# Side-chain swaps in a minibinder against FMN-dependent NADH:quinone oxidoreductase

The target is an FMN-dependent NADH:quinone oxidoreductase from Alphaproteobacteria. The site comprises an exposed β-strand, its flanking loops and parts of two helices. No binding measurements enter this account, and every structure and outcome is computed.

Target sequence: MKTLLVMDASPRKDAVSRQLTNRFIDRVSAKFPDVRIIHRDLGASPLEHIDDELIDALRREPETLSERQQAARQASDQMIAEMDDADAIVVGSPLHNFTITGALRTWIDHVARPGKTFGYDPETGPKGLLSDKPVYVLSARGGKYGDGSPEDPHPADFQSGYLRHIFGFMGLKDVRIIAANGMDMGPEPRAEGLAEAHAKIDEAVNALEAEAAAA

Starting binder, 90 residues: MKKKNKNVNLVVKKGTFEEVLKKGEDTSGVPIIIHVKGYYAAVDLQNVEDLTYEELKELIEEHREEVDLDEETVEALAKRMYESIKEYLQ

Predicted complex (target, then binder):
Amino acid sequence: MKTLLVMDASPRKDAVSRQLTNRFIDRVSAKFPDVRIIHRDLGASPLEHIDDELIDALRREPETLSERQQAARQASDQMIAEMDDADAIVVGSPLHNFTITGALRTWIDHVARPGKTFGYDPETGPKGLLSDKPVYVLSARGGKYGDGSPEDPHPADFQSGYLRHIFGFMGLKDVRIIAANGMDMGPEPRAEGLAEAHAKIDEAVNALEAEAAAA
Amino acid sequence: MKKKNKNVNLVVKKGTFEEVLKKGEDTSGVPIIIHVKGYYAAVDLQNVEDLTYEELKELIEEHREEVDLDEETVEALAKRMYESIKEYLQ
């Protein structure tokens, strides 16, 4: 593994999802001493909401671009390159109001682009354009909302299925959810949920090491 | 040379990645992060395109007393970070 992309979606500096991404990074750095980490803090430096001018820049082919449009296209191209160049992606993604944060949704709006992250074939339909790689979603939840598994989805978890869908739509089909449940249920459920998430993070990094050795 | 590469934000911390994040309050860019011998080094990508190896090494050396770096570790951090910046920018 040469490059890890890490994105933090929480607006809070002390978020549990950031503690999870911090642990993931520390474990990866121990196993892959030559790894480069690209860290995009979506929560601390959110992208602006998409508007009509930015839709033109990102999803159409106008003959001229304003300075704002040029900057947005350049930033979007860079974010897409970060995903495509990475060997693995990690997203710290707290469950806010049963789904993803506004900052993460806005990032999706800037990178889901025709001809860049998805294409369309008239005979076979839409296809993802990114090189496939593991995507780890490290999800902190105040209550208990299951493990994000598609086989037994929790009815109030609108994050896991959406993230699998949108990453898959862009070509990233290997989405692995790691949930820390019970963060607001008192000290004992919190400690148990963290211990479970930490163990799964450690297992995930060991699996990445084994996968890199087999390649 | 006052103000030379003053807009380049570089942080070196010993220990965990969390220590690097506490210095990342000025995160208008996307940091590249490396880890060598128990140290994390992070650089914000703003204004790094023209950064020379020697300037990068000097920025890392400014942390020697704060985080107890020896010269070998400074060289390793500088080499790894410089290569990482160049690879990212290509």

Initially, binder strand 2 pairs with the target strand through backbone hydrogen bonds, from P31 to target H39 and from I33 to target I37. Binder F17 and Y40 meet the target helix spanning N22 to S29, while binder helix 3 reaches target D34, R36, I38, Q78 and E82. Each round alters the parent, the best design so far. Residues belong to the binder unless marked as the target's.

## Round 1: E18->M

On the matter of E18->M, predicted binding suffers. E18, in helix 1, only grazes target N22, and the methionine variant cannot be placed reliably. So faint a contact explains little, though an acid may suit this polar rim better than a hydrophobic chain.

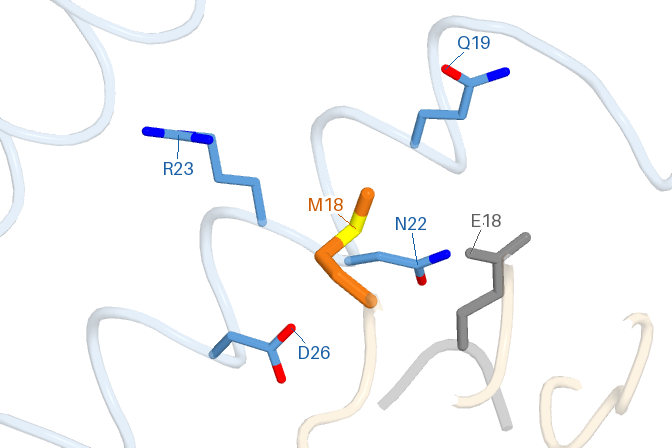
E18->M overlaid on the parent's pose near target N22, R23 and D26, with the old side chain gray, the new one orange and target residues blue. Dashes in these pictures mark polar contacts in a single prediction; a bond that most other predictions lack is treated as absent in the text.

## Round 2: I33->Q

The computed verdict on I33->Q is greatly reduced binding. Besides pairing its backbone, I33 rests against target I37 and H39. Glutamine yields no dependable complex, probably because it lacks isoleucine's nonpolar surface and strand-favoring β-branch.

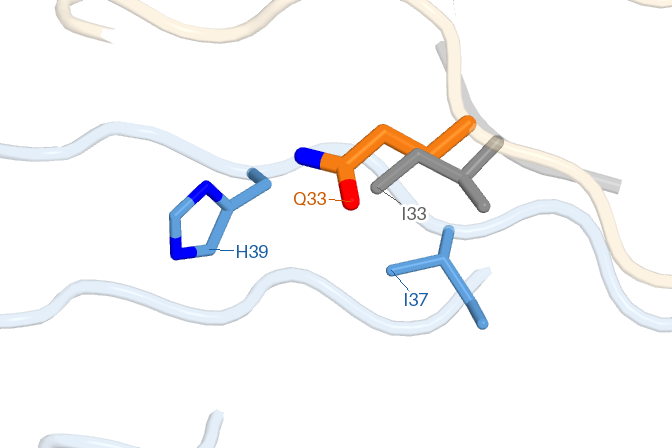
I33->Q overlaid on the parent's pose beside target I37 and H39.

## Round 3: F17->L + Y40->N

With F17->L + Y40->N applied, binding is expected to be much reduced. F17, in helix 1, lies against target N22, I25 and H39. Y40, in strand 3, covers target I25 and S29 and hydrogen-bonds to target D26 and S29. The variant's placement is uncertain. Asparagine lacks tyrosine's reach, but neither swap can be blamed individually.

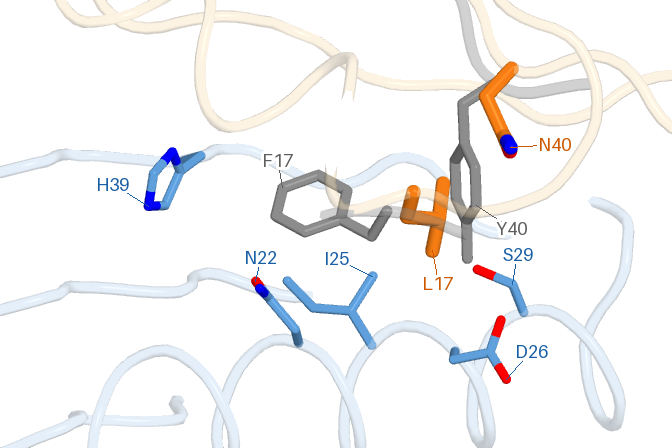
F17->L + Y40->N with target N22, I25, D26, S29 and H39.

## Round 4: D26->L + E87->A

After D26->L + E87->A, the binder is predicted to bind far tighter, and this variant becomes the parent. Loop position 26 makes no lasting target contact with either residue. In helix 3, E87 forms a salt bridge with target K2 and leans on target R36, whereas alanine merely brushes that arginine. Elsewhere, G29 gains a backbone hydrogen bond to target D41. This extension of the pairing may outweigh the lost bridge, although the swaps' contributions cannot be separated.

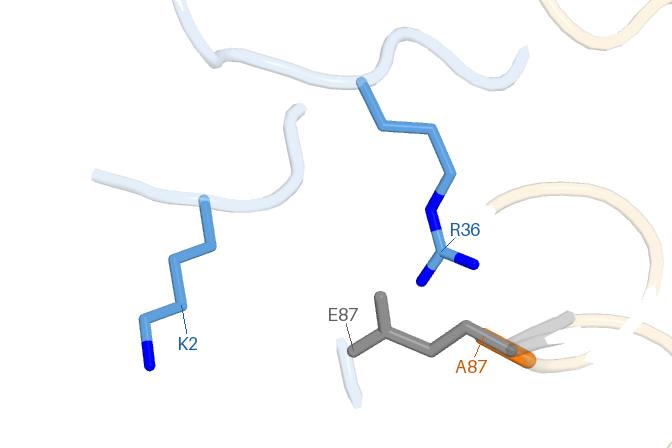
E87->A with target K2 and R36.

## Round 5: F17->Y

The predicted binding verdict for F17->Y is a decline. In this parent, F17 contacts target N22 and I25, and its backbone hydrogen-bonds to target D26. Tyrosine keeps these and also touches and hydrogen-bonds to target H39. The added contacts do not explain the loss; the hydroxyl may crowd the site or be costly to bury.

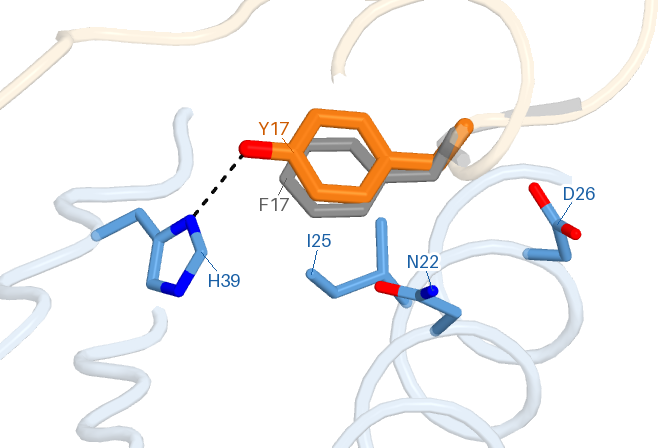
F17->Y among target N22, I25, D26 and H39.

## Round 6: L21->P

Expected affinity after L21->P stands far below the parent's. L21, in helix 1, sits against target H39, and proline leaves the binding mode unresolved. With no backbone NH to donate, proline may distort the helix as well as remove leucine's contact.

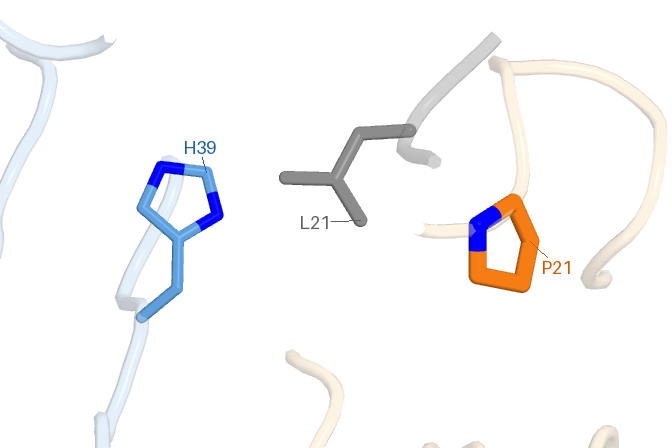
L21->P beside target H39.

## Round 7: T16->F

On the matter of T16->F, modelled binding suffers badly. T16, in the loop before helix 1, skims target D26, and the variant finds no convincing placement. The ring may be too bulky here, or threonine may be needed to cap the helix.

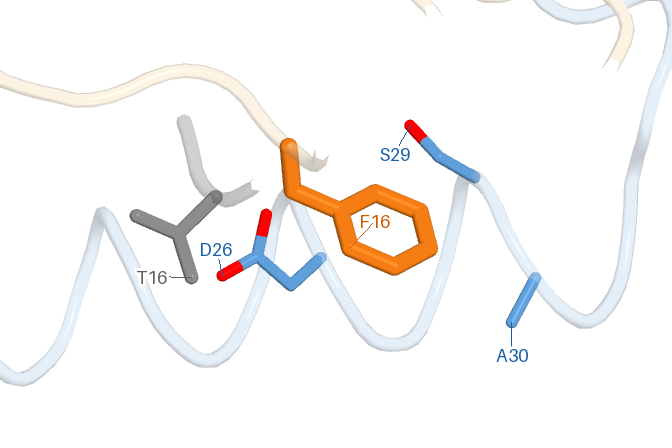
T16->F overlaid on the parent's pose near target D26, S29 and A30.

## Round 8: S84->E

The verdict on S84->E is sharply reduced predicted binding. S84, in helix 3, touches target R36, and glutamate adds a salt bridge to it. H35 and Y40 also gain contacts. However, the backbone bonds from G29 to target D41 and from P31 to target H39 disappear, as does the contact of F17 with target N22. The longer side chain may shift the binder at the expense of strand pairing.

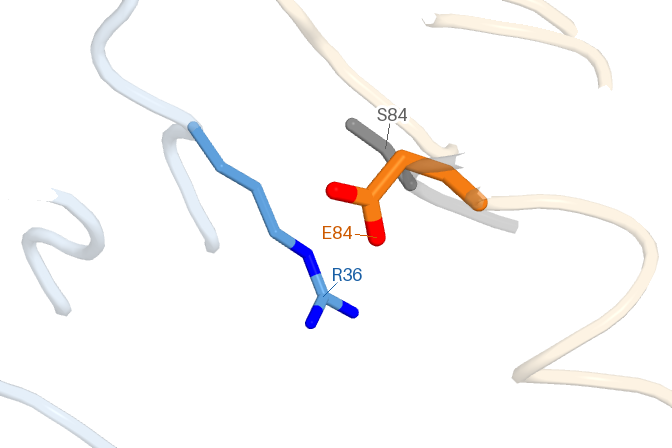
S84->E with target R36.

## Round 9: G29->Q

With G29->Q applied, modelled binding is much weaker. Glutamine retains this loop position's backbone bond to target D41, and it touches target S45 and hydrogen-bonds to that residue's backbone. R80 gains a salt bridge with target D34. Yet I32 parts from target I38, and I33 from target H39, suggesting that a side chain here loosens the central packing.

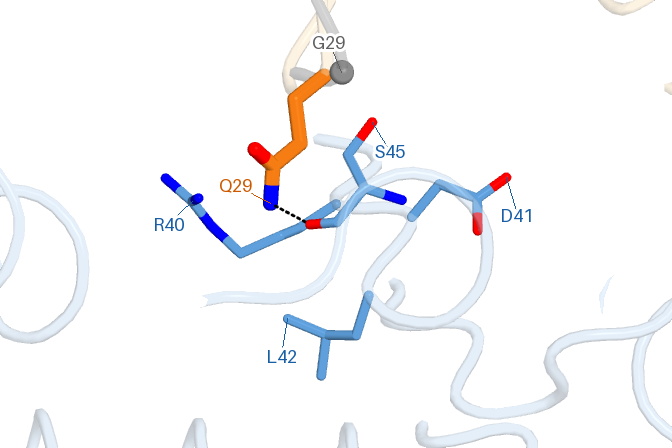
G29->Q near target R40, D41, L42 and S45.

## Round 10: I33->K

After I33->K, the binder is expected to bind far more loosely. Isoleucine's fit against target I37 and H39 gives way to an uncertain pose. Like glutamine, lysine is flexible and polar at its tip, which seems ill suited to this sheltered position.

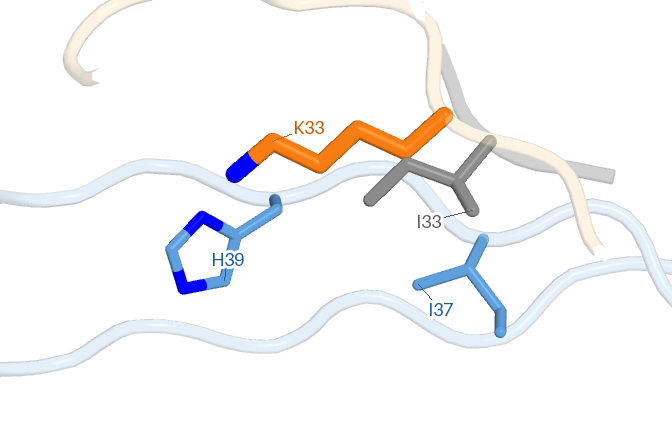
I33->K overlaid on the parent's pose beside target I37 and H39.

## Round 11: T16->N + I33->N

The computed binding verdict for T16->N + I33->N is a steep decline. The parent touches target D26 lightly through T16 and target I37 and H39 through I33, while the variant has no trustworthy placement. This agrees with the other polar replacements of I33, but T16->N may contribute too.

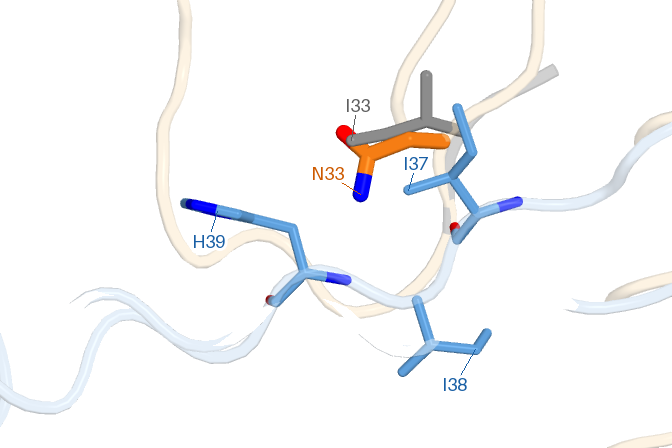
I33->N overlaid on the parent's pose near target I37, I38 and H39.

## Round 12: I32->F + Y88->L

Predicted affinity after I32->F + Y88->L falls well short of the parent's. I32 in strand 2 and Y88 in helix 3 both meet target I38. Y88 also contacts target Q78 and hydrogen-bonds to target E82. No reliable complex emerges. Phenylalanine may crowd the shared patch, and leucine cannot supply that hydrogen bond, so either could be responsible.

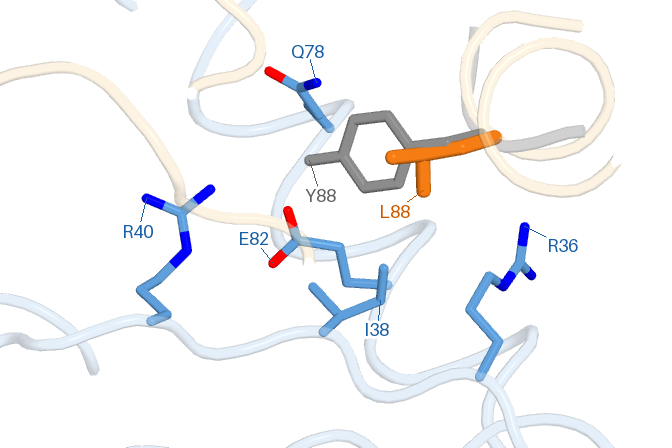
Y88->L overlaid on the parent's pose near target I38, Q78 and E82.

## Round 13: K23->L

On the matter of K23->L, predicted binding suffers heavily. Neither residue at this loop position touches the target consistently, and the only contact change is a salt bridge gained between R80 and target D34. The contacts leave the loss unexplained.

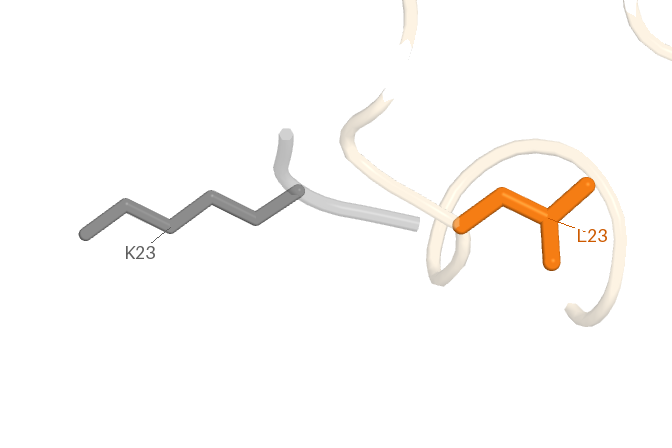
K23->L, with the parent overlaid on the new pose and no target residue near enough to draw.

## Round 14: F17->A

The computed verdict on F17->A is greatly improved binding, and the swap is carried forward. Alanine preserves the contacts with target N22 and I25 and the backbone bond to target D26. The ring thus appears dispensable, and a methyl group may let the helices meet more comfortably. Tyrosine's poorer result fits this reading, while leucine was never tried alone.

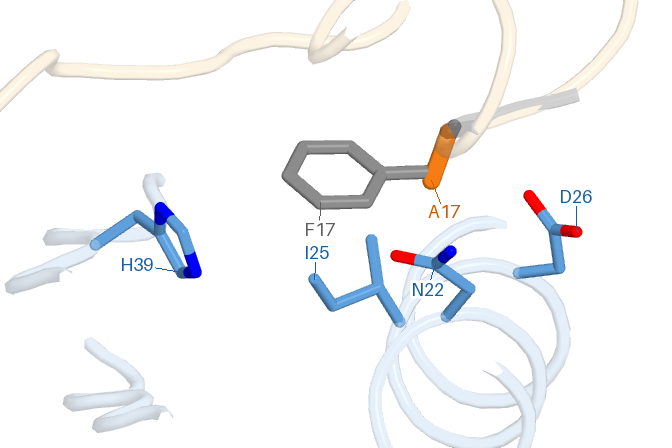
F17->A among target N22, I25, D26 and H39.

## Round 15: L21->E

With L21->E applied, predicted binding is reduced by a wide margin. Leucine's contact with target H39 is replaced by an ill-defined pose. Glutamate tolerates helices, so together with the proline result this suggests that leucine's nonpolar side chain itself matters.

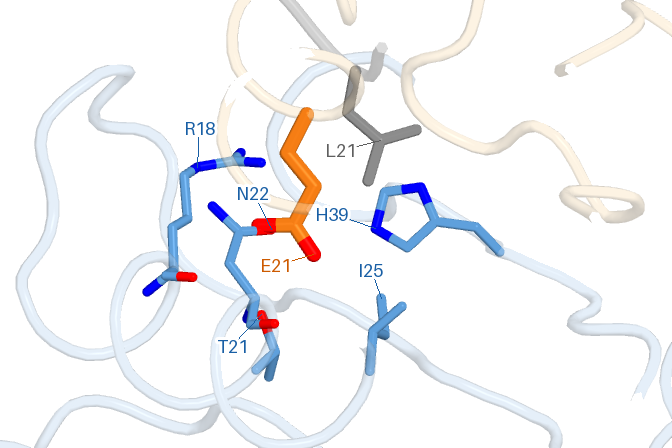
L21->E overlaid on the parent's pose near target N22, I25 and H39.

## Round 16: P31->S

After P31->S, the binder is predicted to bind tighter, and serine is retained. It gives up proline's side-chain contact with target H39 but keeps the backbone bond. Freed from the proline ring, strand 2 may adopt a better pairing geometry.

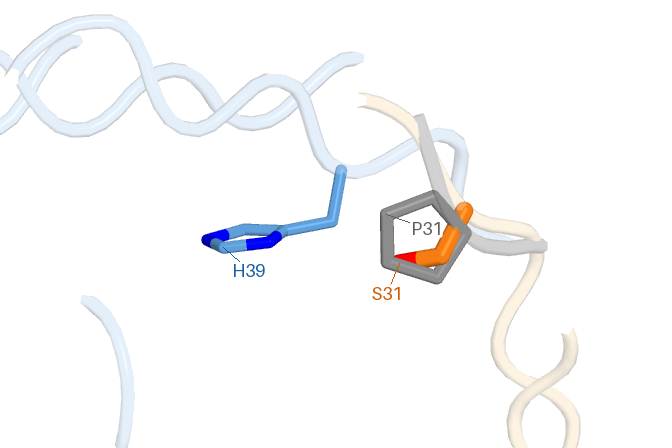
P31->S beside target H39.

## Round 17: S31->H

The predicted binding verdict for S31->H is essentially steady, so the parent stays. Histidine keeps the backbone bond and adds packing and a hydrogen bond against target H39. That these bring no clear gain suggests the position acts mainly through its backbone.

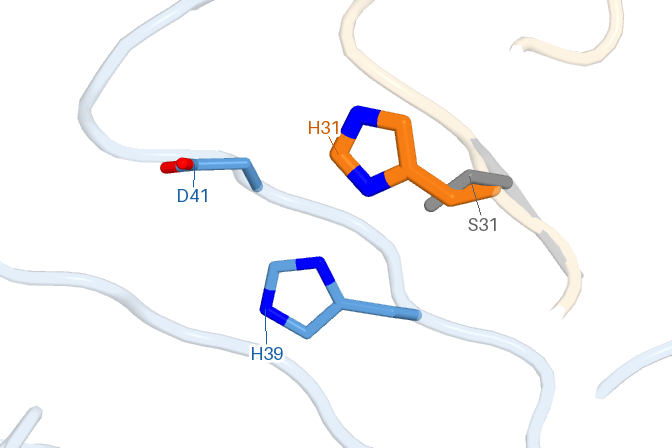
S31->H with target H39 and D41.

## The final design

The best design, from round 16, carries F17->A + D26->L + P31->S + E87->A. Its interface is modelled with confidence, and it is predicted to bind far better than the start.

Final binder: MKKKNKNVNLVVKKGTAEEVLKKGELTSGVSIIIHVKGYYAAVDLQNVEDLTYEELKELIEEHREEVDLDEETVEALAKRMYESIKAYLQ

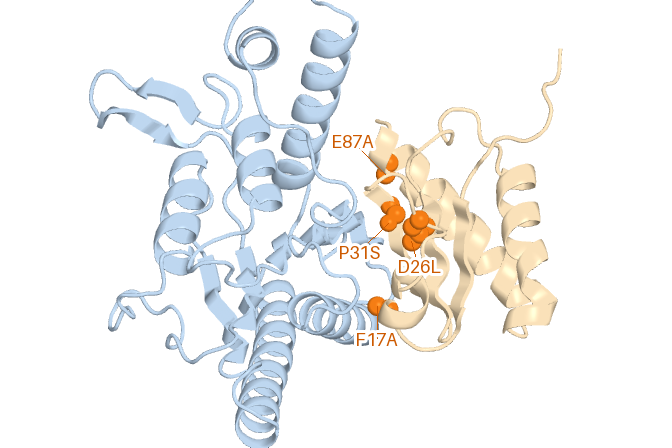
The final complex, with the target pale blue, the binder pale orange and the side chains that differ from the start as orange spheres.

## What the target wants

The predictions favor continuous backbone pairing of binder positions 29, 31 and 33 with target D41, H39 and I37. Glycine suits position 29, and serine or histidine is preferred to proline at 31. Nonpolar I33 and L21 cover target H39, alanine at 17 fits against target N22 and I25, and small S84 sits well beside target R36.

Y40 spans target I25, D26 and S29, while I32 and Y88 share target I38. These are reasonable to keep, though each was changed only in combination. The pairing of L26 with A87 is likewise favored only as a unit.

The predictions disfavor polar residues at 33, proline or glutamate at 21, aromatic bulk at 16 or 17, methionine at 18 and leucine at 23. They also weigh against long side chains at 29 or 84, whose new hydrogen bonds or salt bridges come with lost pairing or packing along the target strand.